# Nanobody swaps against a KTSC domain-containing protein

The target is a KTSC domain-containing protein from Hyphomicrobiales, possibly just one domain of it.

Target sequence: MSIPDRELETSPLGGAITRDGQTVTVHIYRFAYTEDEWTLEVVGIDRSHIVWDETFESDLDAYEAFERAVAKDGIRSLTEDAPAGH

Starting nanobody, numbered sequentially rather than by an antibody scheme: QVQLVESGGGLVQPGGSLRLSCAASGFNFRPGEMNWVRQPPGKGLEWVSGILPGGVSSTYADSVEGRFTIIRDNDKKMVYLQMTSLKTEDTAVYYCAREEIDPGSGRTSGIEVEGQGTQVTVSS

This is the structural model for those sequences.
């Protein structure tokens, strides 16, 4: 199959993040070389995947959405499936 | 059981429009890139478009950019392809397909066709 190069751009604001003894991996990404809004995805150690339905104009906005979810519902809420749009 | 079911194809004249649908079930839909690929008569598979889990970041093959729009609805587990300004060269069986993403390491599987596809025929 002929596939053009479809590189991803990943924000350094993501990564492994530990709060209250629980670790999740925060991924903030989009297709490279675009002005597309960013996708926010959080993967728990139990391999749960939480993907926000909204996208973000900046990677900082995405990271702040992650922090708000942790502040509101605790990091353990991100190790189980949750409805999009926290 | 993983299922991707394509629909919405048909016979249209050049310049016409169609909207293809893909219904997903049997797997965790929200992660991963969703794609449309097509197989023209007597040819191999050709990638058409892809869209990331957030439903906004998308890319298109040069041959369809500006004419086709990929749309993703995570709540309904649906992917769509809105096609406009159709050409005879767009005649093909169209399939939706998923590609796993580990954003730290990139795409972790190739694009694999699972469904029966939906036939689009563009003819005068």
């Amino acid at each position: 199959m002929s596939i053009p190069d479809r590189e991803l751009e990943t924000s350094p604001l993501g990564g492994a993040i530990t709060r209250d003894g629980q670790t999740v991996t925060v991924h903030i990404y989009r297709f490279a070389y675009t002005e597309d809004e960013w996708t926010l995805e959080v993967v728990g150690i139990d391999r749960s995947h939480i993907v926000w339905d909204e996208t973000f104009e900046s990677d900082l906005d995405a990271y702040e959405a992650f922090e708000r979810a942790v502040a509101k519902d605790g990091i353990r809420s991100l190790t189980e499936d949750a409805p999009a749009g926290h | 059981q993983v299922q991707l079911v394509e629909s919405g194809g048909g016979l249209v004249q050049p310049g016409g429009s169609l909207r293809l649908s893909c219904a997903a079930s049997g797997f965790n839909f929200r992660p991963g890139e969703m794609n449309w690929v097509r197989q023209p008569p007597g040819k191999g598979l050709e990638w058409v478009s892809g869209i990331l889990p957030g439903g906004v970041s998308s890319t298109y093959a040069d041959s369809v950019e500006g004419r086709f729009t990929i749309i993703r609805d995570n709540d309904k587990k649906m992917v769509y392809l809105q096609m406009t300004s159709l050409k005879t060269e767009d005649t093909a069986v169209y399939y939706c397909a998923r590609e796993e993403i580990d954003p730290g390491s990139g795409r972790t599987s190739g694009i694999e066709v699972e469904g029966q596809g939906t036939q689009v025929t563009v003819s005068s």

Every structure and binding outcome here is a computed prediction, with no measured affinity behind it.

## V56G

Binder V56 rests against target T55. Versus the starting design, V56G is predicted to bind far better. G56 gives up that contact and forms a backbone-to-backbone hydrogen bond with target E37, while binder P31 gains contact with target V51. Removing the side chain probably lets the loop settle close enough to pair backbones. This design becomes the parent, the best so far, on which further swaps are made.

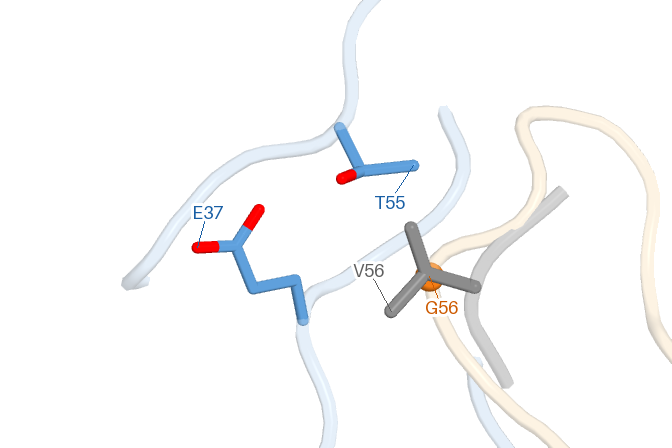
V56G beside target E37 and T55, with the old side chain in gray, the new residue in orange and target residues in blue. Here and below, any dashes link polar atoms that lie close in one sampled model; the text goes by what most predictions agree on, which may be fewer bonds.

## S57T

Binder S57 touches target R30 and D36, and hydrogen bonds to both D36 and the backbone of target F31. S57T leaves the predicted hold on the target looser than the parent's. T57 still touches D36 but makes neither hydrogen bond. The added methyl group may keep the hydroxyl from lining up with its partners. The parent keeps serine.

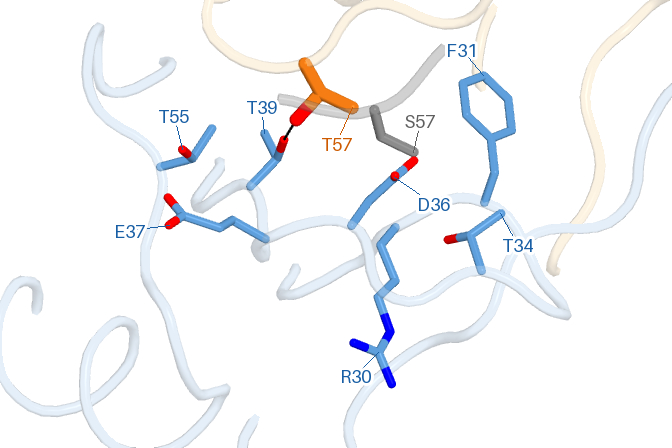
S57T among target residues including R30, F31 and D36.

## S58K+G106P

Both binder residues use their backbones: S58 hydrogen bonds to target D36, and G106 to the backbone of target L8. Bottom line on S58K+G106P: much poorer predicted binding. P106 retains its bond, whereas K58 has no stable contact, and binder T108 loses a hydrogen bond to target R6. Either swap could be responsible, and neither is kept.

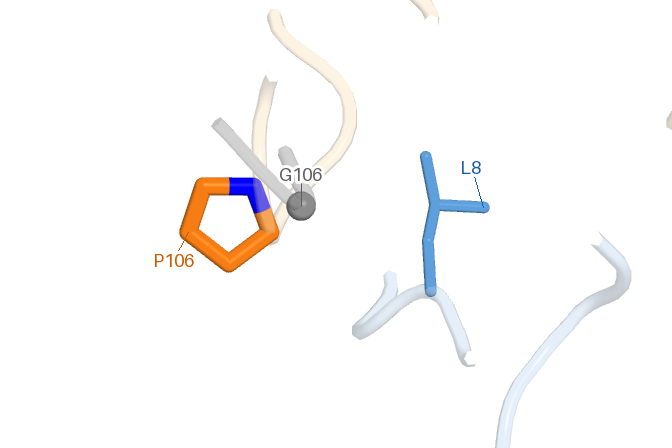
The G106P swap next to target L8.

## G54T

Binder G54 only grazes target V51, W52, D53 and T55. For G54T, computed binding is much lower. T54 finds no lasting partner, and the contacts alone don't explain the drop. The loop may need glycine's small size or backbone freedom, so G54 stays.

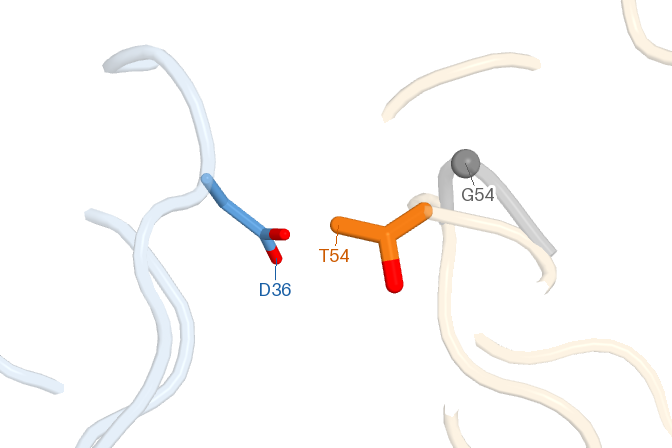
G54T with target D36, the old binder overlaid on the new pose.

## S57F

This swap puts an aromatic ring in place of the binder serine that hydrogen bonds to target F31 and D36. Owing to S57F, the modelled complex weakens sharply. F57 merely leans on D36, and binder W47 loses contact with target P4 and R6. The ring has no hydroxyl and is probably too bulky for this polar site. The parent is unchanged.

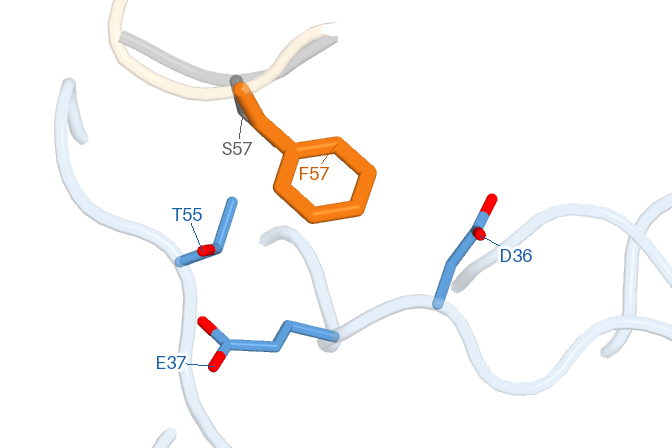
S57F near target D36, E37 and T55, with the old binder superimposed on the new pose.

## S57Q

Here binder S57, tucked against target R30, F31 and D36, gives way to a longer polar residue. Versus the parent, S57Q is predicted to bind far worse and is dropped. The model settles on no reliable binding arrangement, so there are no new contacts to interpret. Together with threonine and phenylalanine, this suggests that the site needs serine's compact shape as well as its polarity.

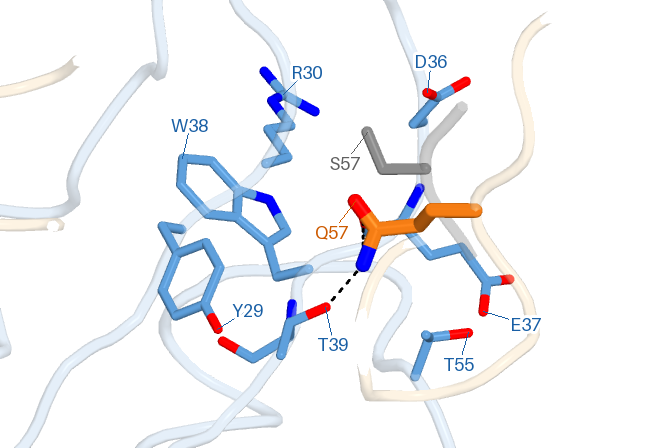
S57Q with target residues including R30, D36 and E37.

## P53L

Binder P53 sits against target Y29 and V51, and its backbone hydrogen bonds to target T39. P53L leaves the binder's expected grip much looser. L53 touches Y29 and T39 but loses V51 and the hydrogen bond. The binder also shifts, breaking the salt bridge between its R30 and target D53. Proline's compact, rigid ring probably sets the shape of this loop, and it is retained.

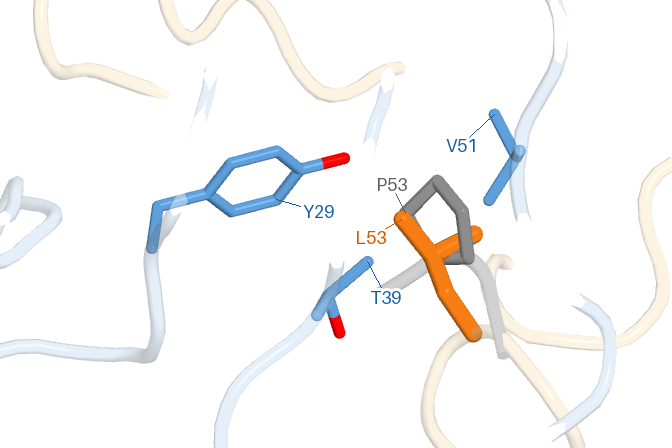
P53L against target Y29, T39 and V51.

## I111V

Binder I111 contacts M1 and I3 at the target's N-terminus. Bottom line on I111V: predicted binding is essentially unaffected. V111 keeps I3 but no longer reaches M1, which suggests that this particular M1 contact is dispensable. With no clear gain, the parent keeps isoleucine.

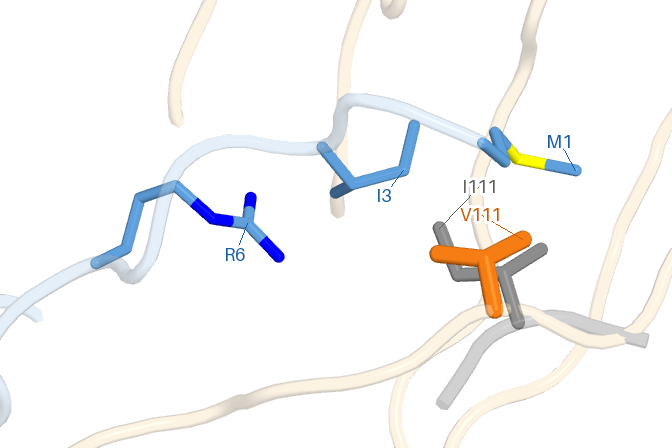
I111V near target M1, I3 and R6.

## I111W

The same binder isoleucine, lying against target M1 and I3, now becomes tryptophan. For I111W, modelled binding is far lower. W111 still touches I3, but the binder moves: its R30 loses the salt bridge to target D53, and its P31 leaves target H49 and V51. Since valine is tolerated, excess bulk is the likely problem, with effects that spread across the interface. The swap is discarded.

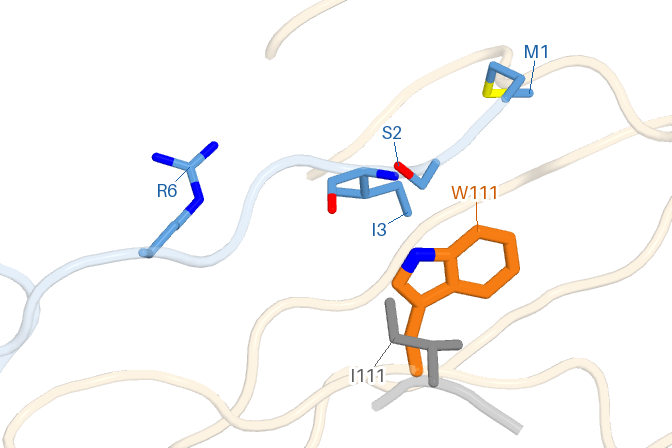
I111W alongside target M1, S2, I3 and R6.

## T59Y

Binder T59 lies against target F31. With T59Y, the complex is predicted to weaken greatly. Y59 keeps F31 and even adds a hydrogen bond to target D36, but binder V37 loses target M1, and binder W47 loses target P4 and R6. Making room for the ring may cost more around the target's N-terminus than the new bond repays. T59 stays.

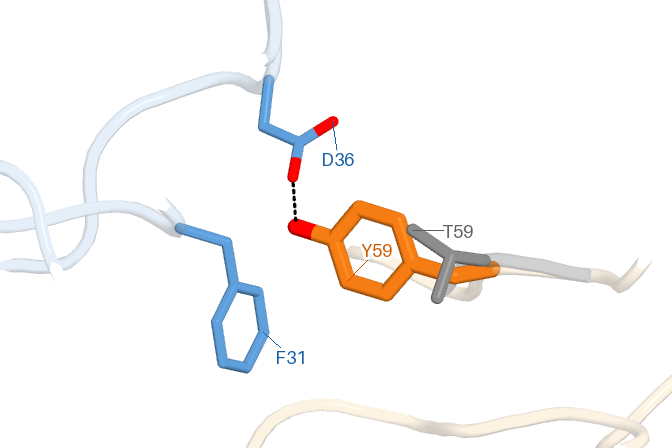
T59Y with target F31 and D36, the old binder laid over the new pose.

## T108F

Binder T108 hydrogen bonds to target R6. Versus the parent, T108F binds better in the prediction. F108 trades that bond for packing against target R6, L8 and F31. Covering leucine, phenylalanine and the arginine's nonpolar stem plausibly outweighs the losses, which include the backbone bond between binder G106 and target L8. The new parent carries V56G+T108F.

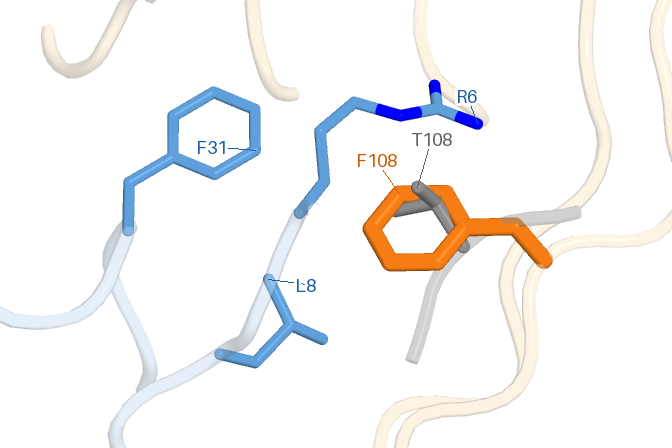
T108F beside target R6, L8 and F31.

## F108P

Binder F108, which spans target R6, L8 and F31, is changed to proline. F108P leaves the computed hold far looser than the parent's. P108 hardly reaches R6 and misses the other two, and binder P53 loses target Y29. This supports the value of covering the patch, although proline may also distort the loop. F108 is kept.

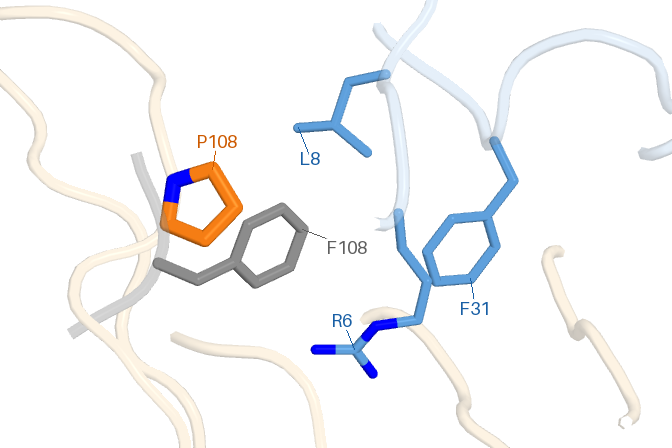
F108P with target R6, L8 and F31.

## P53S+S58K

Binder P53 contacts target Y29, V51 and T39, while the backbone of binder S58 bonds to target D36. Bottom line on P53S+S58K: much poorer binding in the model. S53 hydrogen bonds to Y29 but loses proline's packing and its bond to T39. K58 keeps the D36 bond this time. Losing proline is a plausible cause, but S58K appears in two weakened pairs and cannot be cleared. Neither goes forward.

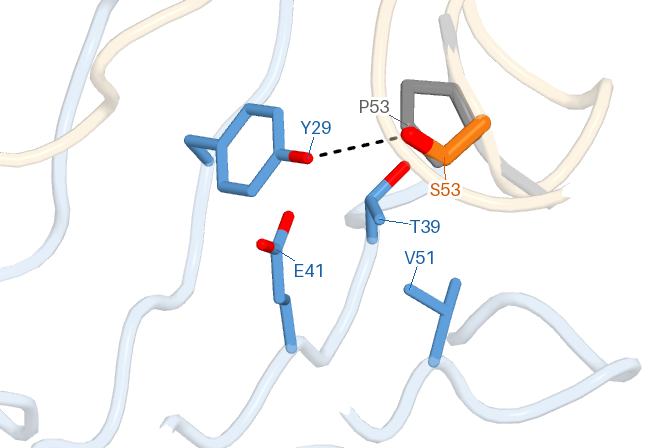
The P53S swap among target Y29, T39, E41 and V51.

## G56H

Binder G56 pairs its backbone with that of target E37. For G56H, predicted binding is lower. H56 touches and hydrogen bonds to target T55, but the E37 bond disappears. Valine also contacts T55 without bonding to E37, so a side chain here seems to obstruct the more useful backbone pairing. Glycine remains.

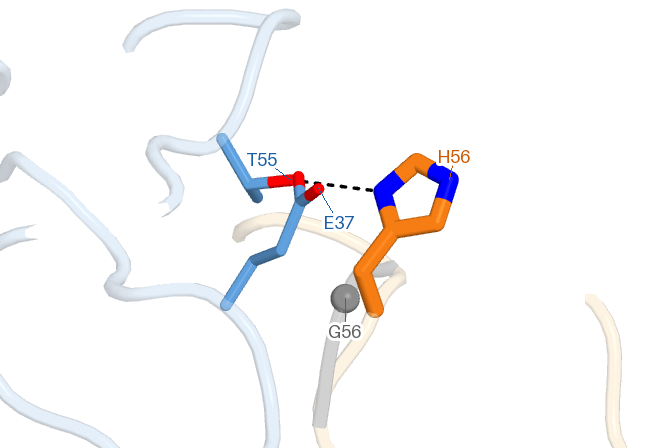
G56H next to target E37 and T55.

## E33S+N35D

Binder E33 forms a salt bridge with target R6, which binder N35 only brushes. Owing to E33S+N35D, the modelled complex strengthens. S33 has no persistent contact, and D35 takes over the salt bridge. The negative charge has effectively moved, perhaps to a better position for meeting the arginine, though neither swap can be credited alone. Both join V56G+T108F in the parent.

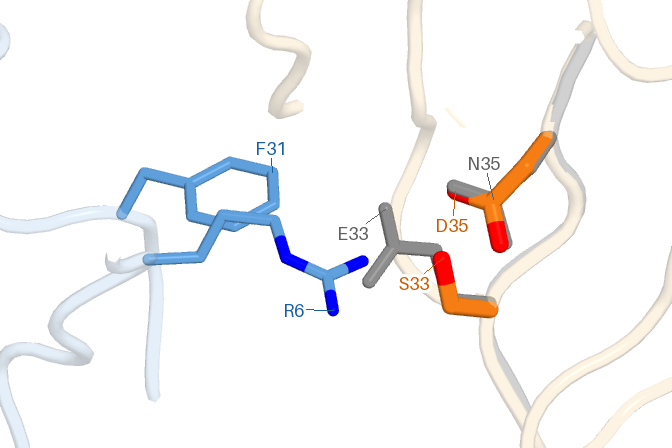
E33S+N35D near target R6 and F31.

## G55A+E99D

Binder G55 makes glancing contact with target T55, and binder E99 forms another salt bridge with target R6. Versus the parent, G55A+E99D is expected to bind worse. Both contacts survive, although binder P31 loses target V51. The shorter acid may meet R6 less well, or alanine may strain the glycine-rich loop, but the contacts don't settle which. The pair is dropped.

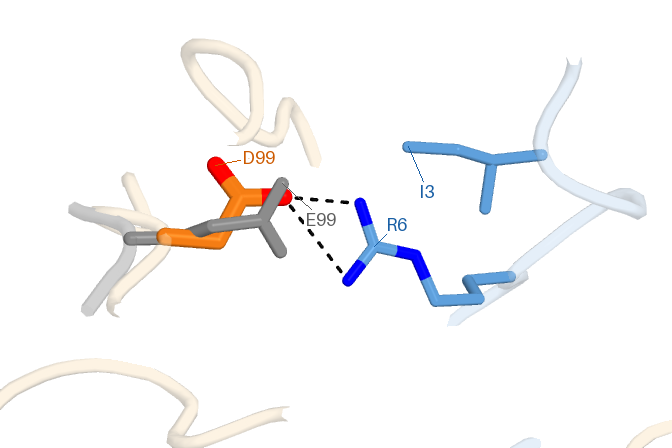
The E99D swap beside target I3 and R6.

## N28G

Binder N28 lies just within reach of target H49. N28G leaves the predicted hold about as it was. G28 makes no consistent contact, and binder R30 slips off target V51 at no evident cost. Position 28 appears peripheral, and the parent keeps asparagine.

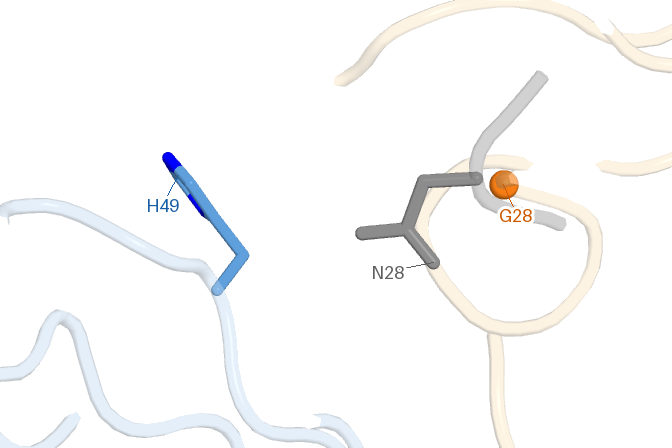
N28G near target H49.

## The best design and what this target wants

The best design carries E33S+N35D+V56G+T108F. It is predicted to bind far better than the start, and its interface is modelled with confidence.

Final sequence: QVQLVESGGGLVQPGGSLRLSCAASGFNFRPGSMDWVRQPPGKGLEWVSGILPGGGSSTYADSVEGRFTIIRDNDKKMVYLQMTSLKTEDTAVYYCAREEIDPGSGRFSGIEVEGQGTQVTVSS

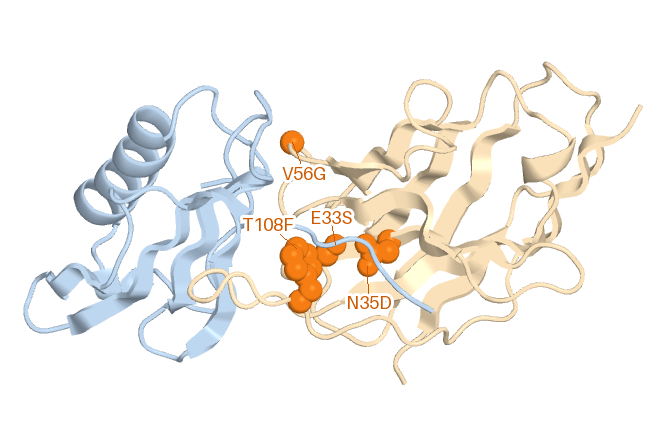
The whole final complex, with the target pale blue, the binder pale orange and side chains that differ from the start as orange spheres.

The predictions favor a compact, closely fitted binder segment from 52 to 59. L52 supplies nonpolar contact with target L8, Y29, R30 and F31, and P53 with target Y29 and V51. Glycine is preferred at binder 54 and 56, the latter pairing with the backbone of target E37. Binder S57 offers a small hydroxyl to target F31 and D36, with S58 and T59 meeting the same two residues.

Around target R6, the predictions favor acids at binder 35 and 99, with serine at 33, and an aromatic ring at 108 that also covers target L8 and F31. The target's N-terminus is met by hydrophobic binder residues V37, L45, W47 and a modestly sized isoleucine or valine at 111. Elsewhere, binder R30 pairs with target D53, and binder P31 rests on target H49 and V51, though neither is varied here.

For predicted binding, avoid larger side chains at binder 53, 54, 56, 57 and 59, tryptophan at 111 and proline at 108. S58K+G106P, P53S+S58K and G55A+E99D are disfavored as pairs. Judge any new hydrogen bond by what it displaces: T59Y and G56H each make one, yet both are predicted to bind worse.